Side-chain replacements in a minibinder against an HPt domain

The binder covers a helical surface on an HPt domain-containing protein from Alphaproteobacteria. This surface combines exposed phenylalanines, leucines and other nonpolar residues with a series of acidic side chains and a stretch bearing histidine, glycine, serine and asparagine.

Target sequence: MIDWERVAELRSEIGADGFAEVVELFLDEVEAVVMAMGQKPGKLEDEMHFLKGSALNLGFRDFGAQCQKGEKLAAAGQASEVNLAEILNCYGASKEQFMTRLEEFTTAA

Starting binder, 94 residues: MLKLITLQMKFVGFLILIIRLIISQPKKLKEYLKEFKKVSKEFLEDIELILYEDDEVSEKDVEMVLGMTKRIFKKLLERNKEKLEKAIEEAKKQ

The two are predicted to dock like this:
Amino acid sequence: MIDWERVAELRSEIGADGFAEVVELFLDEVEAVVMAMGQKPGKLEDEMHFLKGSALNLGFRDFGAQCQKGEKLAAAGQASEVNLAEILNCYGASKEQFMTRLEEFTTAA
Amino acid sequence: MLKLITLQMKFVGFLILIIRLIISQPKKLKEYLKEFKKVSKEFLEDIELILYEDDEVSEKDVEMVLGMTKRIFKKLLERNKEKLEKAIEEAKKQ
Repeated sequence: MIDWERVAELRSEIGADGFAEVVELFLDEVEAVVMAMGQKPGKLEDEMHFLKGSALNLGFRDFGAQCQKGEKLAAAGQASEVNLAEILNCYGASKEQFMTRLEEFTTAA
Repeated sequence: MLKLITLQMKFVGFLILIIRLIISQPKKLKEYLKEFKKVSKEFLEDIELILYEDDEVSEKDVEMVLGMTKRIFKKLLERNKEKLEKAIEEAKKQ
């Protein structure tokens, strides 16, 4: 579900002291998009594209794959076929796993 | 899109750092503001390069990322408002 090698790489680039705050601020923005996705006509492809890139950068591997699938459907004119509930559930599960281990990851360094 | 978001997250990390430096060493405020302007310019130039080089990055993506970055920066300023105001006042006494 989470690519922890990517998470470690990101922490190294940002700096251990600031990492938790960067992640918090970034997830606040990502979550705002997740909670609002599919509500604006014609925006779903852009929303999926943004969420895919955000997910892969944070190491949210499974959530990123779901967003890529949604992006492809929306780009093909099949936005109504995007399973928004499944994407939302994947985000929630990914965030829970990530936050559970984040304290271990940041203190073990 | 990966390059764009990576660049954004590194810039946000820089914003957190520069704010902390201003608060802890307000007498160097001019030096930190110069660095902030330099890094902000580099960030915008790098975004422009990504927009032209990466077929998966559109102007809409850039607008979304810049809007997100601005909101994050505003949140950082709000979180540190009192400490920043104090640091700016101390810097002006020079």

However plausible they seem, all structures and binding effects here are computed, not measured. At the start, binder helix 1 lies against target V22, F26 and N57, while helix 3 runs past target L25, E29 and F50. Each variant is made from the running best and compared with it.

R71N, in helix 3, leaves predicted affinity about the same. The arginine rests against target E29 and forms a salt bridge with it, whereas asparagine offers a hydrogen bond. A neutral polar partner may be enough here, although new contacts from binder Q8 and K10 could also compensate. The starting design remains the running best.

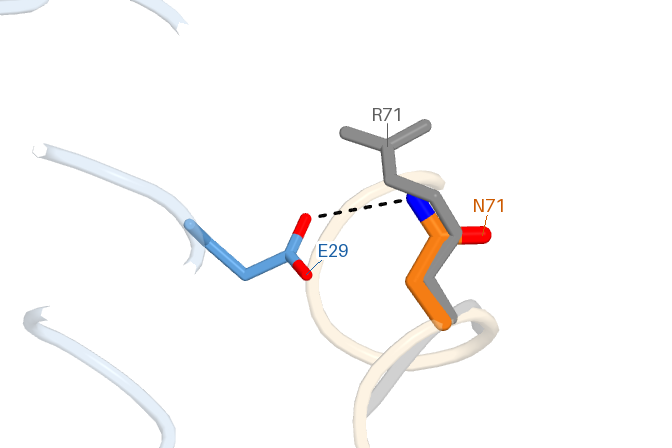
R71N beside target E29, with the old side chain in gray, the new one in orange and the target in blue. The close-ups each come from a single predicted structure, whose polar contacts are dashed; the discussion ignores those that don't recur across predictions.

With I72H, one residue further along, predicted affinity is higher. Histidine keeps the isoleucine's contacts with target L25 and E29 and adds hydrogen bonds to the L25 backbone and to E29. Its compact ring probably suits a spot where nonpolar surface meets hydrogen-bond acceptors, even though binder K75 loses its salt bridge to target E29. I72H is carried forward.

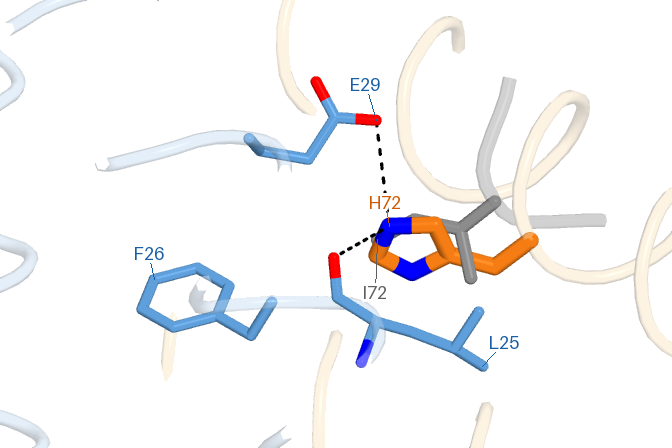
I72H with target L25, F26 and E29.

T6K+L51N makes little difference to predicted affinity. In helix 1, the threonine hydrogen bonds to target R6 and N57. Lysine trades those bonds for a salt bridge with target E13, but brings its positive charge near target R6, so gain and cost may cancel. Position 51, in helix 2, has no lasting contact with the target in either form. Neither replacement is kept.

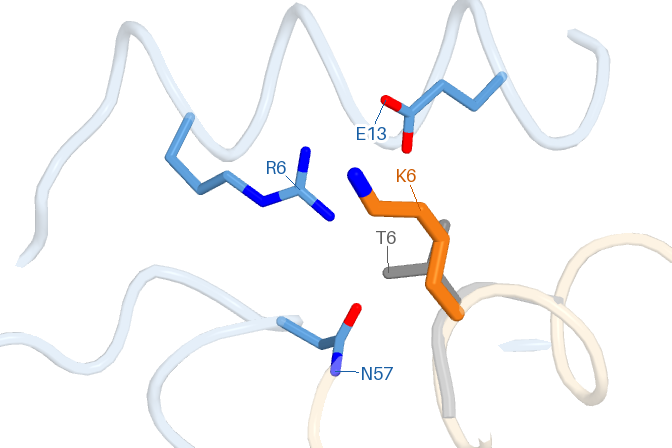
T6K with target R6, E13 and N57.

Predicted affinity is higher for T6R+E56D. The new arginine also pairs with target E13 and sits near the like charge of target R6, but unlike lysine it packs against E13 as well. In a binder loop, E56 only grazes target H49, while D56 hydrogen bonds to it through its own backbone. Binder I5 also gains contact with target F50. Either replacement could be responsible, and both enter the running best.

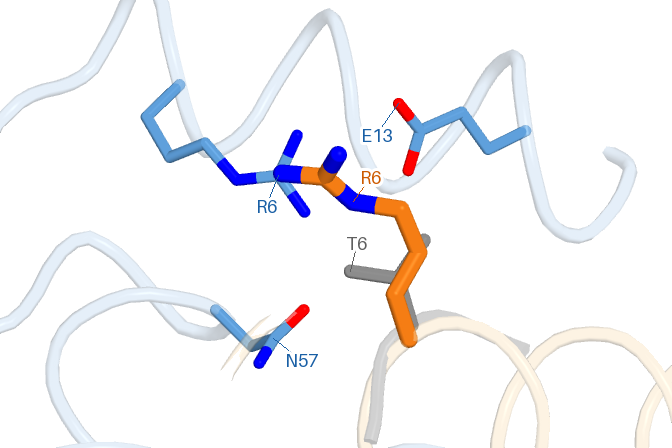
T6R with target R6, E13 and N57.

L2S+I5V+Q8W+R79K gives much lower predicted affinity. In helix 1, serine hydrogen bonds to target N57 but gives up the leucine's packing against L56 and N57, and the shorter valine no longer reaches target F50, G53 or S54. Tryptophan adds contact with target L25 and F26. In helix 3, lysine keeps the salt bridge to target E21 but not the one to E24. Lost packing is a likely contributor, though the effects cannot be separated, and the variant is dropped.

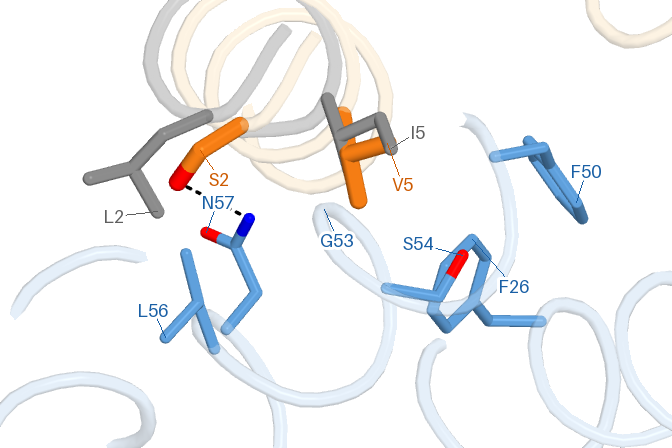
I5V and L2S with target F26, F50, G53, S54, L56 and N57.

For H72Y, predicted affinity is lower. Tyrosine lies against target L25, F26 and E29, but lacks the histidine's hydrogen bonds to the L25 backbone and E29. The extra aromatic surface apparently does not make up for the fit of the smaller polar ring, and H72 stays.

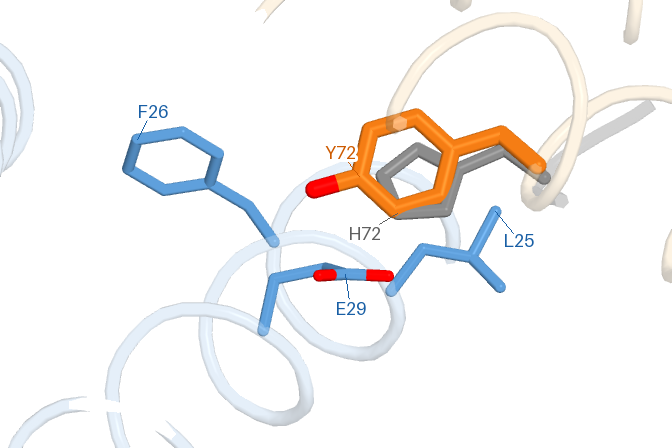
H72Y with target L25, F26 and E29.

I16E, in helix 1, leaves predicted affinity essentially unchanged. Isoleucine touches target G18, E21 and V22. Glutamate keeps the V22 contact but puts a negative charge near E21, and hydrogen bonds from binder L2 and R20 disappear. Binder R6 gains a salt bridge with target E9, which may offset these costs. The replacement is not adopted.

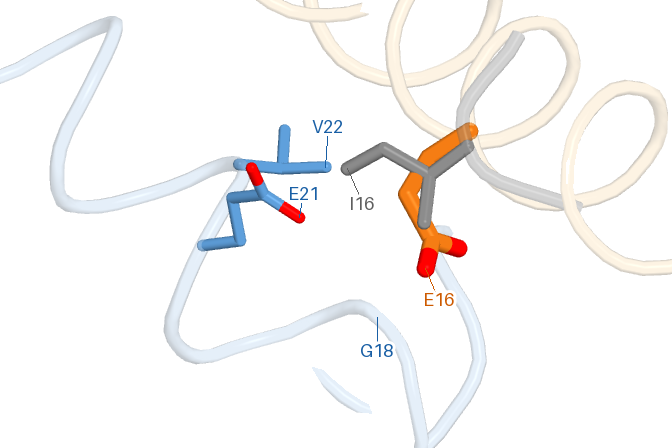
I16E with target G18, E21 and V22.

With M1F, at the binder's N terminus, predicted affinity is much lower. Phenylalanine meets the same target residues as methionine, H49, F50 and G53, but its neighbors fare differently: binder I5 loses target F50 and G53, and binder L2 stops packing against target N57. The rigid ring may unseat the start of helix 1 where a flexible methionine fits. M1 is retained.

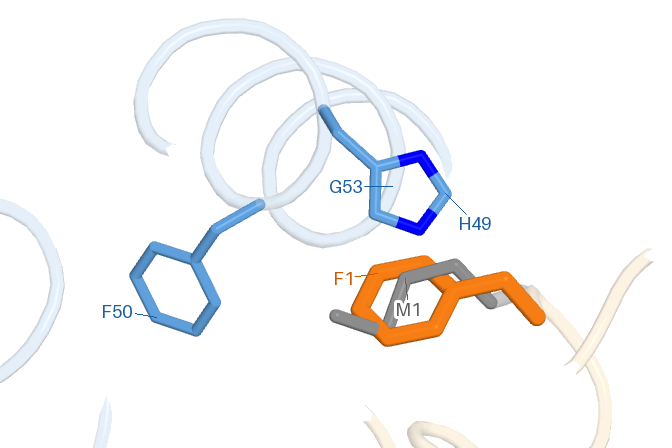
M1F with target H49, F50 and G53.

Predicted affinity holds roughly steady with L2A. Alanine loses the leucine's packing against target N57, yet still touches target L56 and preserves the backbone hydrogen bond to N57. That bond needs no large side chain, which may explain the tolerance. The running best is unchanged.

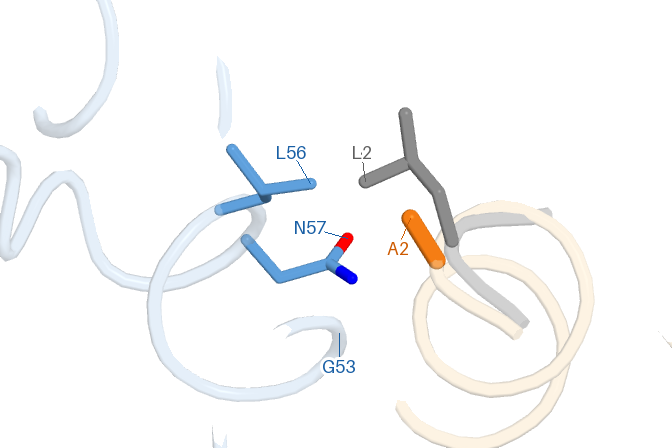
L2A with target G53, L56 and N57.

I5E+R71V has far lower predicted affinity. Glutamate hydrogen bonds to target S54 but loses the isoleucine's contacts with target F26 and N57. Valine cannot form the arginine's salt bridge with target E29, and binder H72 loses its hydrogen bond to E29 too. Since R71N gives up the same bridge without evident cost, burying a charge at position 5 is the likelier cause, though it is not isolated. Both replacements are discarded.

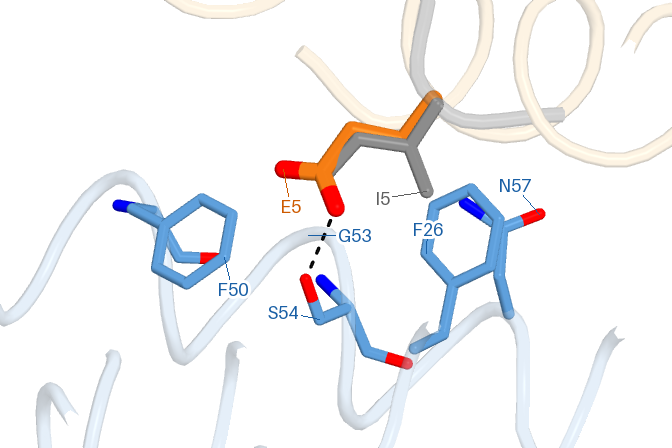
I5E with target F26, F50, G53, S54 and N57.

H72K results in lower predicted affinity. Lysine lies along target L25 and F26 and, despite its charge, forms no salt bridge with nearby E29. The histidine's hydrogen bonds are gone, along with some packing by binder V12 and I16. An opposite charge seems of little use unless it is positioned to pair, and histidine is kept.

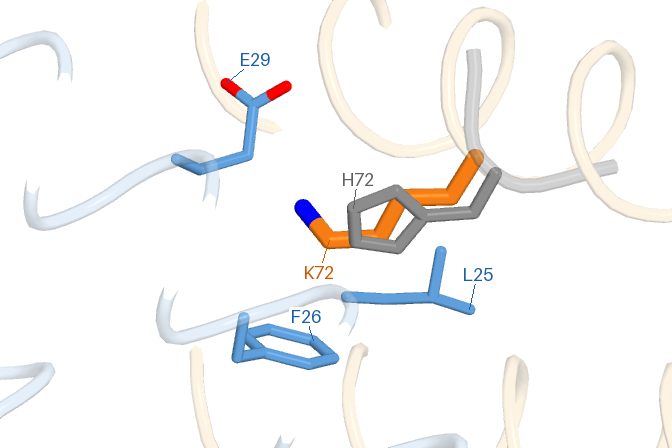
H72K with target L25, F26 and E29.

For I5F+M64Y+R71K+H72I, predicted affinity is much lower. Phenylalanine touches target G53, L56 and N57, losing the isoleucine's hold on F26, F50 and S54, and binder L2 comes away from N57. In helix 3, Y64 still meets target F50 and K71 still pairs with target E29, but I72 lacks the histidine's hydrogen bonds. Crowding at position 5 and the reversal of I72H may both contribute. None of these replacements is kept.

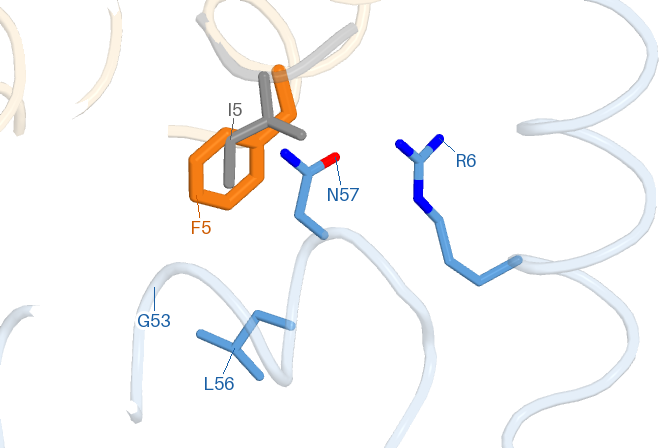
I5F with target R6, G53, L56 and N57, the old binder laid onto the new pose.

M1T+L2E+M9P+R20S yields far lower predicted affinity. The variant cannot be placed reliably on the target, so its contacts are unknown. In the running best, M1 and L2 cover the target from H49 to N57, M9 nestles among target L10, I14, V22 and F26, and R20 hydrogen bonds to the target D17 backbone. Proline could remove that packing and distort helix 1, but the other replacements may share the blame. The variant is set aside.

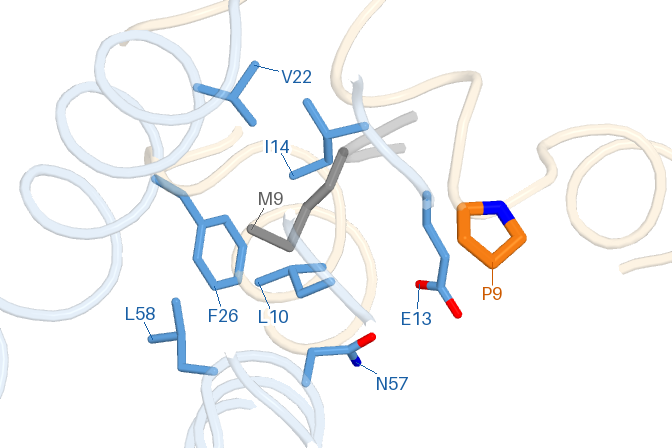
M9P with target L10, I14, V22 and F26, the variant laid onto the earlier design's pose.

With L2F+L49E+D55P+M64R, predicted affinity is higher. Phenylalanine keeps the leucine's contacts with target L56 and N57 and also reaches target R6, whose positive group can suit an aromatic ring. Binder R6 no longer sits close to that like charge. R64 rests on target F50 as methionine does, while binder positions 49, in helix 2, and 55, in a loop, make no steady contact. Binder H72 loses its hydrogen bond to target E29. No single replacement can be credited, and all four join the running best.

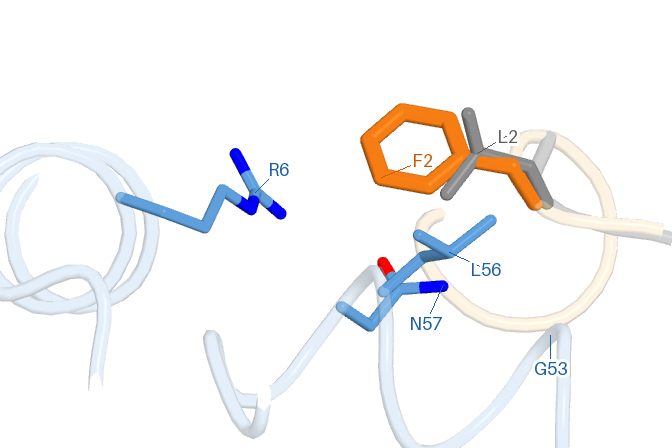
L2F with target R6, G53, L56 and N57.

H72Y, made in this new background, gives lower predicted affinity. This time tyrosine matches the histidine's contacts, packing against target L25 and E29 and bonding to the L25 backbone, so local contacts do not explain the result. Changes around binder M1, F2, R6 and I16 suggest that the larger ring shifts the binder's seating. H72 remains.

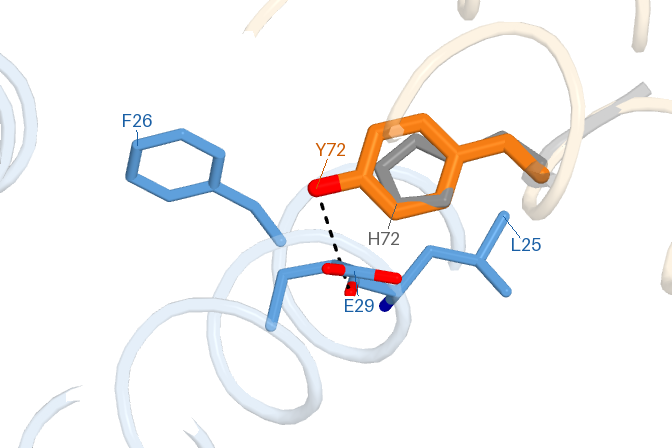
H72Y in the new background, with target L25, F26 and E29.

Predicted affinity is lower with M68Y+R71I, both in helix 3. Methionine spans target F26, E29 and F50, whereas tyrosine exchanges F26 for V33. Isoleucine gives up the salt bridge to target E29 and finds no other steady partner. Binder I5 also loses target F26 and S54, so poorer coverage of F26 is one possible cause. The pair is not retained.

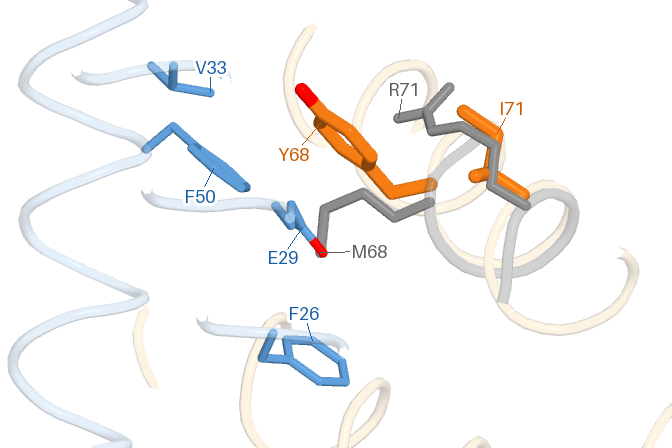
M68Y and R71I with target F26, E29, V33 and F50.

K60H, early in helix 3, brings no appreciable change in predicted affinity. A hydrogen bond to target D46 takes the place of the lysine's salt bridge, suggesting that either polar interaction serves. K60 stays.

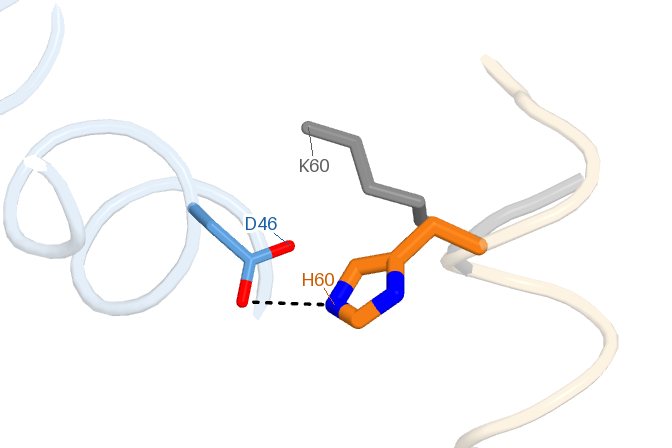
K60H beside target D46.

The overall best design carries L2F+T6R+L49E+D55P+E56D+M64R+I72H. Its predicted affinity is much higher than that of the start, and its interface is modelled with confidence.

Final sequence: MFKLIRLQMKFVGFLILIIRLIISQPKKLKEYLKEFKKVSKEFLEDIEEILYEDPDVSEKDVERVLGMTKRHFKKLLERNKEKLEKAIEEAKKQ

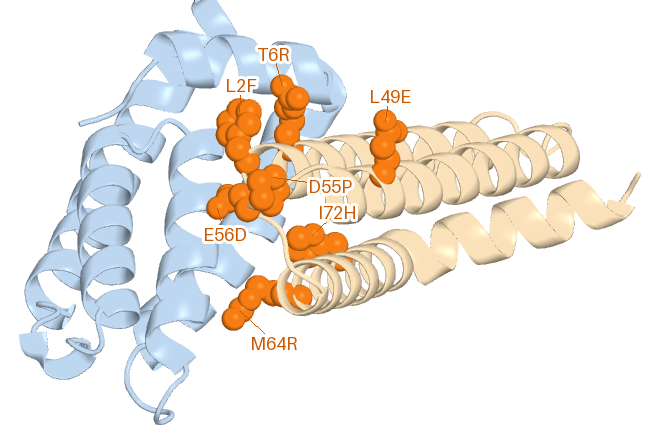
The final complex, with the target in pale blue, the binder in pale orange and side chains that differ from the start as orange spheres.

Against this target, the predictions favor a nonpolar core of moderate size. Binder M1, I5, M9 and M68 together cover target F26, F50, G53 and their neighbors, with V12 and I16 extending the contact along helix 1. Position 1 does much better with methionine than with phenylalanine. Every variant that makes position 5 smaller, larger or charged has much lower predicted affinity, although each carries other replacements. Position 2 accepts alanine, leucine or phenylalanine, each preserving the backbone hydrogen bond to target N57.

Around that core, the predictions favor polar partners for the target's acidic surface. Histidine at binder position 72, compact and able to bond to the target L25 backbone, is the only replacement that raises predicted affinity on its own, and it outperforms isoleucine, tyrosine and lysine. Binder R6, K60, R71 and K75 pair with target E13, D46, E29 and D28 respectively, and binder R79 with target E21 and E24, though a hydrogen bond does about as well at 60 and 71. The predictions argue against a bulky ring at position 1, against tyrosine or lysine at 72 and, less certainly because they come in combinations, against proline within helix 1, tyrosine at 68 and nonpolar residues at 71.